The target is a universal stress protein from Betaproteobacteria. Its site is a largely hydrophobic surface formed by β-strands and the neighbouring helices and loops, with charged residues around the edge.

Target sequence: MFQHLLLPVDGSPLSEAAFSKALVFAREARARVTVIRVIPDFHVYTYQVELLADTRTRFVQEATRNAAEYLRTLAAEAEAADVSCETLSVIHDHPYEAIIQAAQERACDLIVMASHGRRGLQGVLIGSETNKVLTHSTIPVLVYR

The starting design is a 67-residue helical minibinder: MDEKIEKLVKEFGLNEEQKKELEKYYEDYKKEGALALWPLIEYISKAAGKSLAEVAEIIFDIFEEAQ

Backbone model:
Amino acid sequence: MFQHLLLPVDGSPLSEAAFSKALVFAREARARVTVIRVIPDFHVYTYQVELLADTRTRFVQEATRNAAEYLRTLAAEAEAADVSCETLSVIHDHPYEAIIQAAQERACDLIVMASHGRRGLQGVLIGSETNKVLTHSTIPVLVYR
Amino acid sequence: MDEKIEKLVKEFGLNEEQKKELEKYYEDYKKEGALALWPLIEYISKAAGKSLAEVAEIIFDIFEEAQ
């Protein structure tokens, strides 16, 4: 019996559809949800790392603020559906690792996610991060297409 | 004939017309794996009048897809 769902989101239409469908699932199961947004880390590919350290800090802070605002809109949707919802943003270069790690740390028992994210709009059947979650997850994964 | 189809029919009390429709969703699942699992769960939920969560739990048990 599922009790705690992890719901990755990236702002794409398909991820938002997956999130909305997962709320129906969670309400029926009387499960709580954690919504996770993975923020890519800021990287400098050149020699000026020290000069750009303050820029990285501001970039990460702005991305985190934007993610928090986005996650609040999703939490409001969950509240409207009478689903207990926590939000989480994580800075990580590998979304699938962050997703699996969050599921483990929060003792989630199901991951519900879209088949692809923003980059998978050309009829690609499964995005690379979703495929990696399916491959590496130790808990069940439901994929919305 | 796949034993998983018969388990699903028995578990959810599906009639013959529902079984025929289930077979279509199951064939998609056999071809596409996880990408086709959600539509299968939705069909059974509607056909059996059971929640998506209850259906999913039973399907993961029958299919051992939790791996």
């Amino acid at each position: 019996m599922f009790q705690h769902l992890l719901l990755p989101v990236d702002g794409s239409p398909l991820s938002e559809a997956a999130f909305s469908k997962a709320l129906v699932f969670a309400r029926e199961a009387r499960a709580r949800v954690t919504v996770i947004r993975v923020i890519p880390d800021f990287h400098v590919y050149t020699y000026q790392v020290e000069l750009l350290a303050d820029t990285r800090t501001r970039f990460v802070q702005e991305a985190t603020r934007n993610a928090a605002e986005y996650l609040r809109t999703l939490a409001a949707e969950a509240e409207a559906a009478d689903v207990s919802c926590e939000t989480l943003s994580v800075i990580h270069d590998h979304p699938y690792e962050a997703i699996i790690q969050a599921a483990q740390e929060r003792a989630c028992d199901l991951i519900v996610m879209a088949s692809h994210g923003r980059r998978g709009l050309q009829g690609v059947l499964i995005g690379s991060e979703t495929n990696k979650v399916l491959t590496h997850s130790t808990i069940p994964v439901l994929v919305y297409r | 004939m796949d034993e998983k189809i018969e388990k699903l029919v028995k578990e959810f009390g599906l009639n013959e017309e529902q079984k025929k429709e289930l077979e279509k969703y199951y064939e998609d699942y056999k071809k596409e794996g996880a990408l086709a699992l959600w539509p299968l769960i939705e069909y059974i939920s509607k056909a059996a009048g059971k929640s998506l969560a209850e259906v999913a739990e039973i399907i993961f048990d029958i299919f051992e897809e939790a791996q």

All structures and outcomes described here come from computation, and none has been measured. In the starting model, the binder's third helix lies across target Leu134, Leu142 and Tyr144, while its fourth helix covers target Met1, Phe2, Phe25 and Ala29. Each round changes the best design so far, called the reference, and is compared with it. Changes are carried forward only where stated.

Round 1 makes the change W38Q in the third helix, where binder Trp38 rests against target Lys21, Val112, Leu142 and Tyr144. The result is a large predicted loss. The variant cannot be placed reliably on the target, so its contacts are unknown. Glutamine is smaller and more polar, and probably cannot replace the broad indole ring on this mostly nonpolar patch.

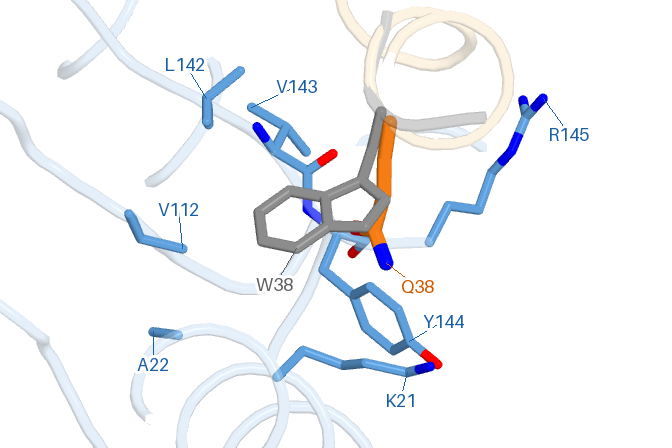
W38Q overlaid on the reference pose, with the old side chain in gray, the new one in orange and target residues, including Lys21, Val112, Leu142 and Tyr144, in blue. Only one of the repeated predictions is pictured each time, with dashes for its possible hydrogen bonds; a bond that most other predictions lack is treated as absent in the text.

In round 2, L52G alters the start of the fourth helix, where binder Leu52 lies against target Phe25 and forms a backbone hydrogen bond to target Glu28. A large predicted loss follows, with no dependable model of the complex. Glycine removes the side chain that covered the aromatic ring, and its flexibility may also loosen the helix.

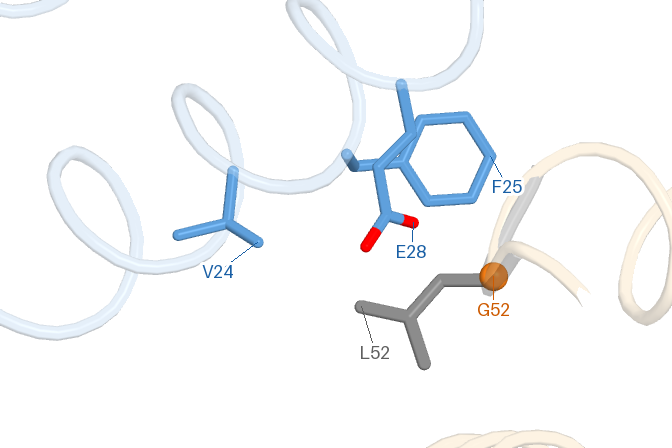
L52G overlaid on the reference pose, beside target Val24, Phe25 and Glu28.

Round 3 tests E64K near the binder's C-terminus, where Glu64 has no lasting contact with the target. This gives a predicted gain, and the variant becomes the reference. Lys64 makes no lasting contact either, so the contacts do not explain the benefit of reversing this charge.

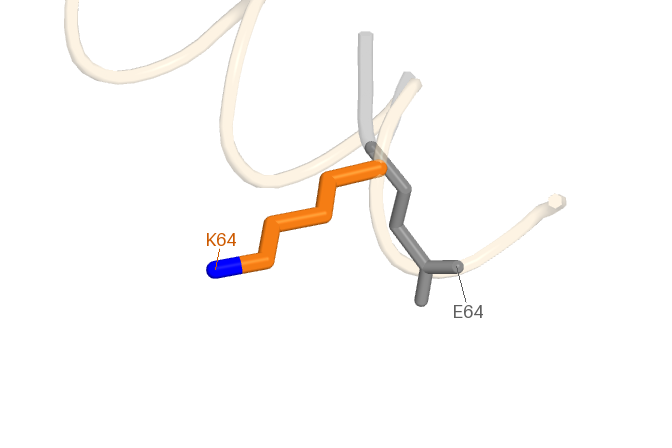
E64K, with no target residue near enough to be drawn.

Round 4 introduces A53E early in the fourth helix, where the methyl group of binder Ala53 sits against target Phe25 and Ala29. The predicted loss is large, and the binder's placement becomes uncertain. A carboxylate is probably costly to bury here, and it may also be repelled by nearby target Glu28.

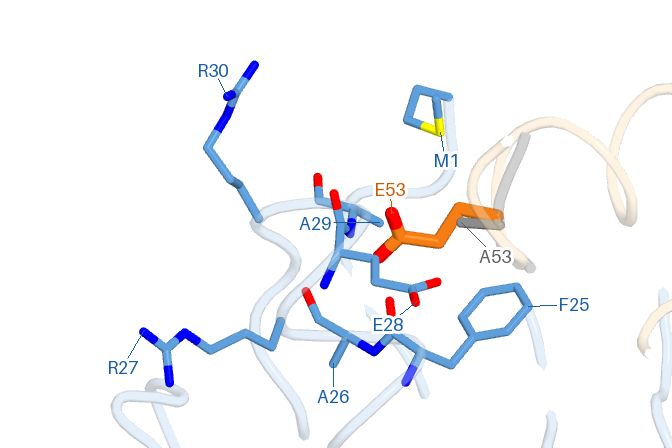
A53E overlaid on the reference pose, near target Phe25, Glu28 and Ala29.

Binder Ala34, in the third helix, touches target Leu134, and round 5 replaces it through A34I. The change brings a predicted loss. Ile34 still meets Leu134 and also reaches target Val143. Despite the added contact, its branched side chain may crowd a spot where alanine lets the helix sit close.

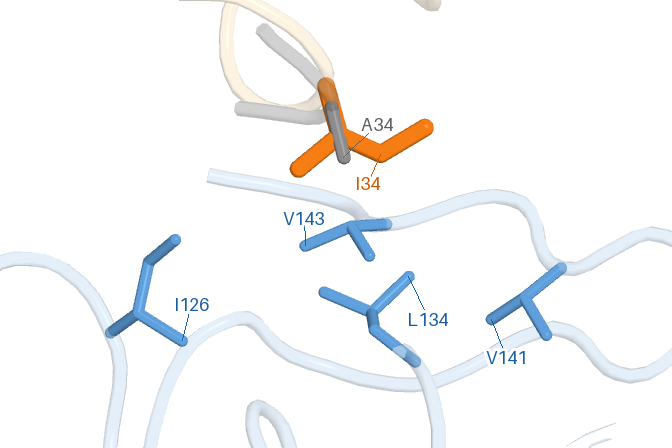
A34I with target Ile126, Leu134, Val141 and Val143.

Round 6 applies L37Y one turn along, where binder Leu37 leans on target Leu142. It produces a large predicted loss. Tyr37 only grazes Leu142, which suggests that the longer, rigid side chain cannot reproduce the close fit between the two leucines.

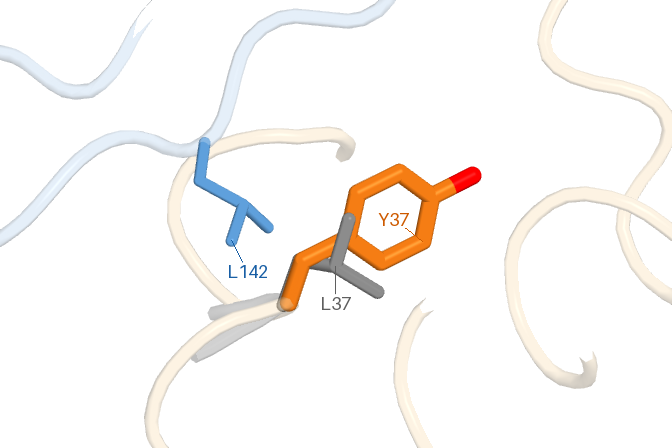
L37Y beside target Leu142.

Round 7 combines L52N and A53Y. Both original binder residues touch target Phe25, with Leu52 also hydrogen-bonding to target Glu28 and Ala53 meeting target Ala29. Together the changes cause a large predicted loss. Asn52 only brushes Phe25 and Glu28, whereas Tyr53 spreads over target Phe2, Phe25, Glu28 and Ala29 and makes a backbone hydrogen bond to Glu28. Elsewhere, binder Ile41 loses contact with target Leu142. The polar asparagine may cover Phe25 poorly, or the tyrosine may shift the binder, but their effects cannot be separated.

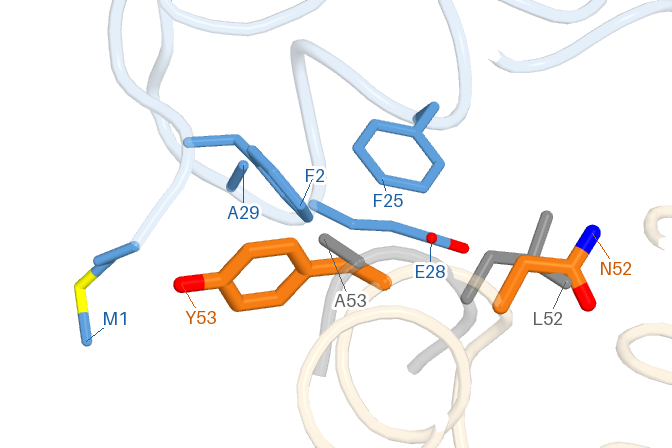
L52N and A53Y with target Met1, Phe2, Phe25, Glu28 and Ala29.

Round 8 pairs E42I with A53D. Binder Glu42, in the third helix, forms a salt bridge with target Lys21, while binder Ala53 faces target Phe25 and Ala29. The outcome is a large predicted loss, and no trustworthy arrangement of the complex emerges. Aspartate may pose the same problem as glutamate at position 53, although removing the charge at position 42 could contribute.

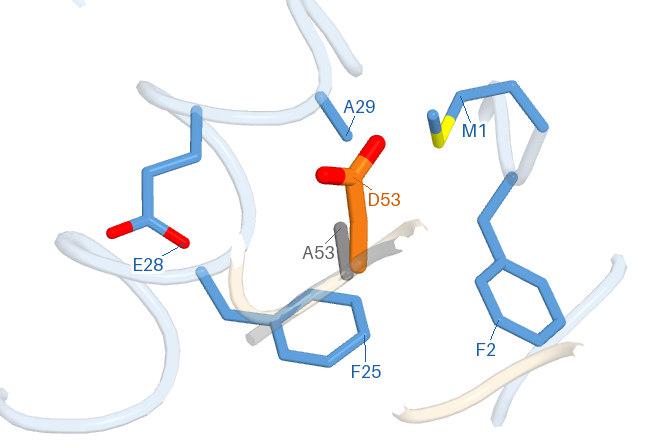
A53D overlaid on the reference pose, near target Phe25, Glu28 and Ala29.

In round 9, A53W puts an indole ring in place of the binder methyl group that meets target Phe25 and Ala29. A large predicted loss results, leaving the binder without a well-defined position. Tryptophan is uncharged and hydrophobic, so its size is the likely difficulty.

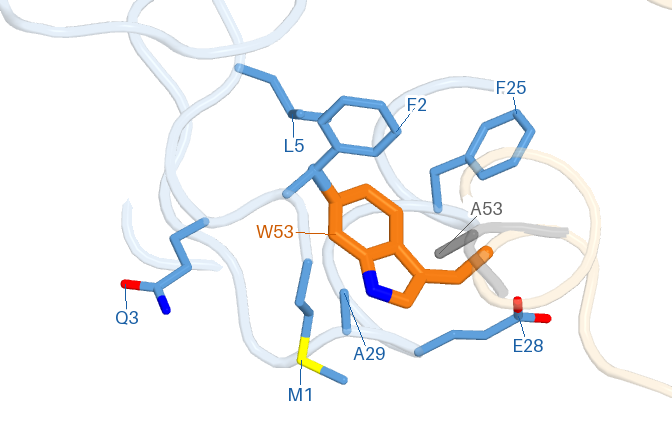
A53W among target residues including Phe2, Leu5, Phe25 and Ala29.

Round 10 tests Y43F at a third-helix position where binder Tyr43 makes no persistent target contact. The prediction is essentially unchanged. Phe43 does not engage the target either, and the hydroxyl group appears to matter little.

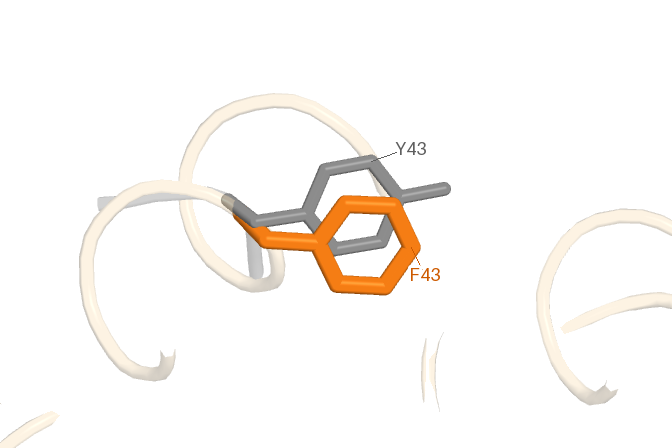
Y43F, with no target residue close enough to show.

Round 11 makes the change A53P at the binder alanine lying against target Phe25 and Ala29. It yields a predicted gain and joins E64K in the reference. Pro53 keeps both contacts and adds target Glu28. Meanwhile binder Glu57 reaches target Phe2, and binder Trp38 loses contact with target Tyr144. Proline is often well tolerated in the first turn of a helix, and its compact ring probably adds nonpolar surface and rigidity without crowding the site.

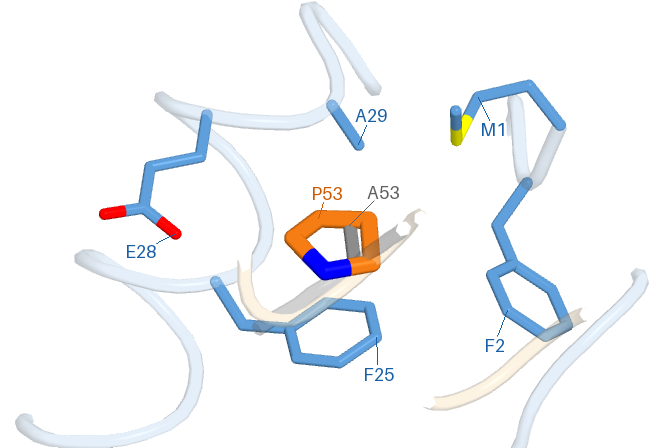
A53P with target Met1, Phe2, Phe25, Glu28 and Ala29.

In round 12, P53S replaces the binder proline that touches target Phe25, Glu28 and Ala29. This registers as a predicted loss. Ser53 retains Phe25 and Ala29 but not Glu28, and binder Trp38 regains target Tyr144. Smallness alone seems insufficient to match proline, perhaps because serine is more polar and more flexible.

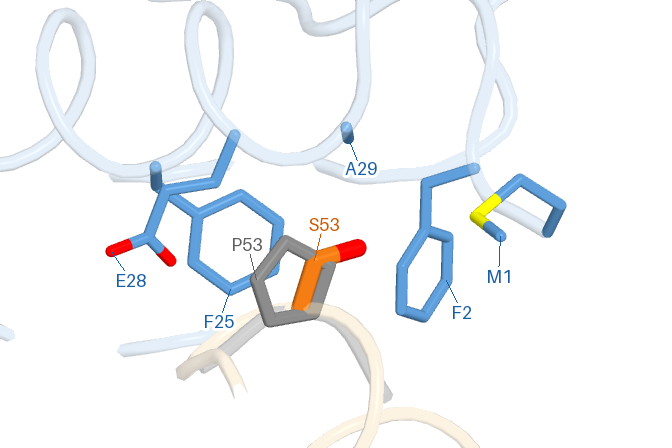
P53S with target Met1, Phe2, Phe25, Glu28 and Ala29.

Round 13 introduces E54Y in the fourth helix, where binder Glu54 only skims target Met1. Neither a gain nor a loss is predicted. Tyr54 makes fuller contact with Met1, but covering this terminal residue more closely apparently adds little.

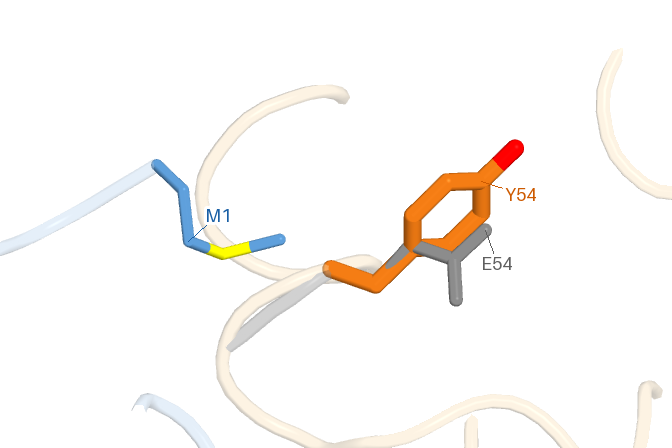
E54Y beside target Met1.

Round 14 applies K10R in the first helix, where binder Lys10 has no stable contact with the target. The prediction stays about level. Arg10 also remains off the interface, and the similar result is consistent with a change that preserves charge away from the site.

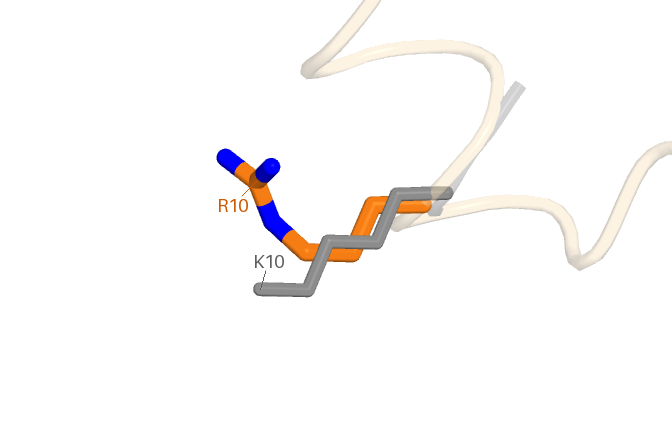
K10R, with no target residue within drawing distance.

Round 15 combines A36V and E42M in the third helix. Binder Ala36 lightly touches target Arg145, and binder Glu42 pairs with target Lys21. The variant shows a large predicted loss. Val36 still only grazes Arg145, and Met42 neither forms the salt bridge nor finds another lasting contact. Binder Leu37 also parts from target Leu142, while binder Trp38 regains target Tyr144. The missing charge pair or a helix disturbed by β-branched valine could be responsible, but neither change is tested alone.

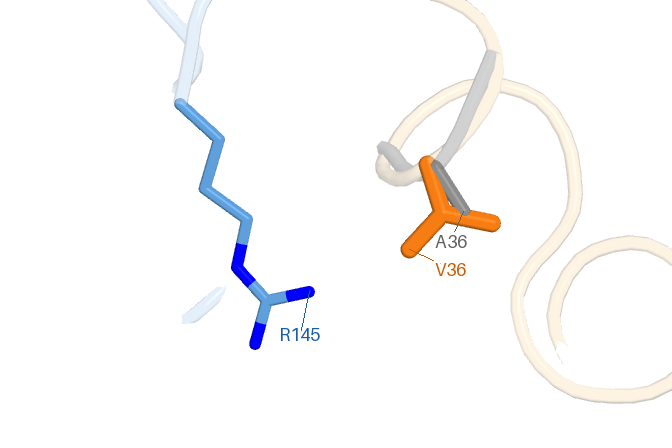
A36V beside target Arg145.

Round 16 makes S51T and L52M where a loop enters the fourth helix. Binder Ser51 touches target Glu28, and binder Leu52 rests on target Phe25 with a backbone hydrogen bond to Glu28. The pair gives a predicted gain, and both changes enter the reference. Thr51 stays against Glu28 and Met52 against Phe25, though the hydrogen bond is gone. Binder Trp38 recovers target Tyr144, and binder Glu42 loses its salt bridge to target Lys21. Flexible methionine or threonine's extra methyl group may let the nonpolar surfaces settle together better, but the credit cannot be divided.

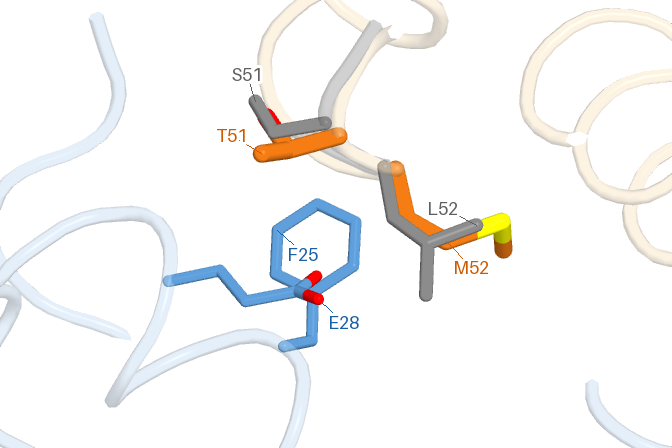
S51T and L52M with target Phe25 and Glu28.

Round 17 tests W38F, with binder Trp38 lying against target Lys21, Val112, Leu142 and Tyr144. A loss is predicted. Phe38 keeps these partners except Val112. The salt bridge from binder Glu42 to target Lys21 returns, as does the backbone hydrogen bond from binder position 52 to target Glu28, without making up the difference. The smaller ring probably fills the patch incompletely, while still suiting it better than glutamine.

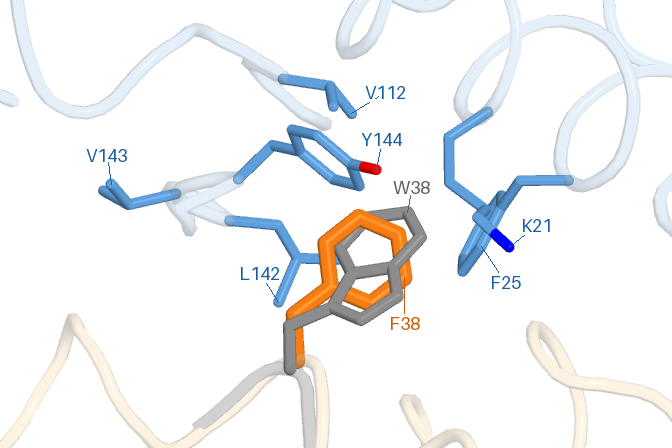
W38F among target residues including Lys21, Val112, Leu142 and Tyr144.

In round 18, E57S shortens binder Glu57, a fourth-helix residue that hydrogen-bonds to the backbone of target Met1 and touches target Phe2. There is no appreciable predicted difference. Ser57 makes only glancing contact with either residue, suggesting that these interactions contribute little, perhaps because water competes for the hydrogen bond.

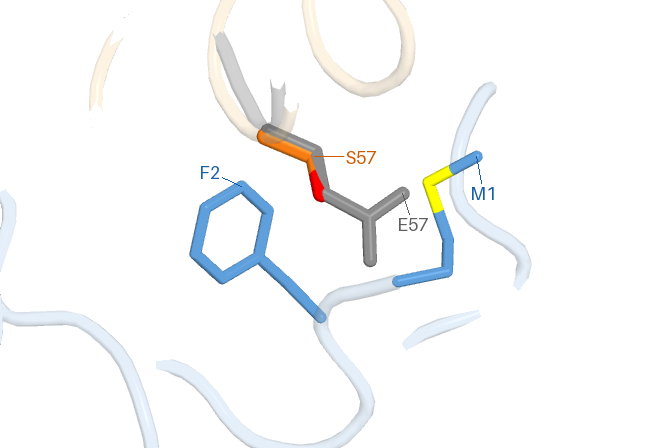
E57S beside target Met1 and Phe2.

The best design overall carries S51T, L52M, A53P and E64K. It shows a large predicted gain over the start, and its interface is modelled with confidence.

Final sequence: MDEKIEKLVKEFGLNEEQKKELEKYYEDYKKEGALALWPLIEYISKAAGKTMPEVAEIIFDIFKEAQ

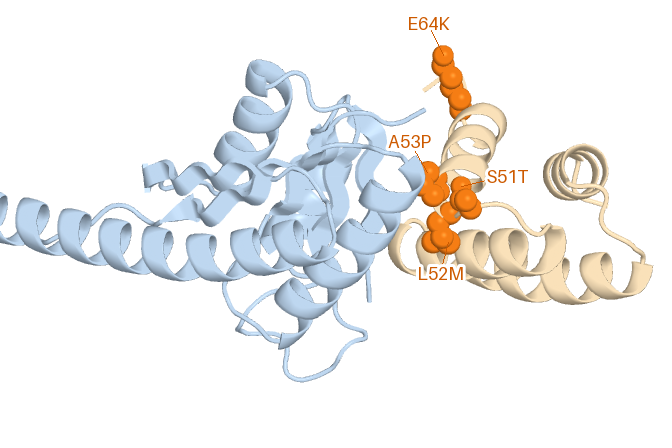
The whole final complex, with the target in pale blue, the binder in pale orange and the side chains that differ from the start as orange spheres.

The predictions favor a binder that fits closely over two nonpolar areas of this target. On the strands around target Val112, Leu142 and Tyr144, they favor a large aromatic residue at binder position 38, with tryptophan preferred to phenylalanine and strongly preferred to glutamine. Nearby, they prefer leucine to tyrosine at binder position 37, and alanine to isoleucine at position 34. Around target Phe25, they favor a hydrophobic side chain at binder position 52, best seen as methionine together with Thr51, and a compact nonpolar residue at position 53, with proline the best of those tried. Binder Leu35, Ile41, Ala56 and Phe60 extend the modelled hydrophobic face, and binder Glu32 pairs with target Arg145, but these positions are untested.

Binder positions 10, 43, 54 and 57 tolerate the changes tried, and lysine is favored at position 64 for reasons the contacts do not reveal. The value of binder Glu42 remains uncertain, since it is replaced only alongside other changes and its salt bridge is absent from the best model. The predictions argue against removing the side chain at position 52, placing acidic or bulky groups at position 53, and enlarging a residue merely to add contacts.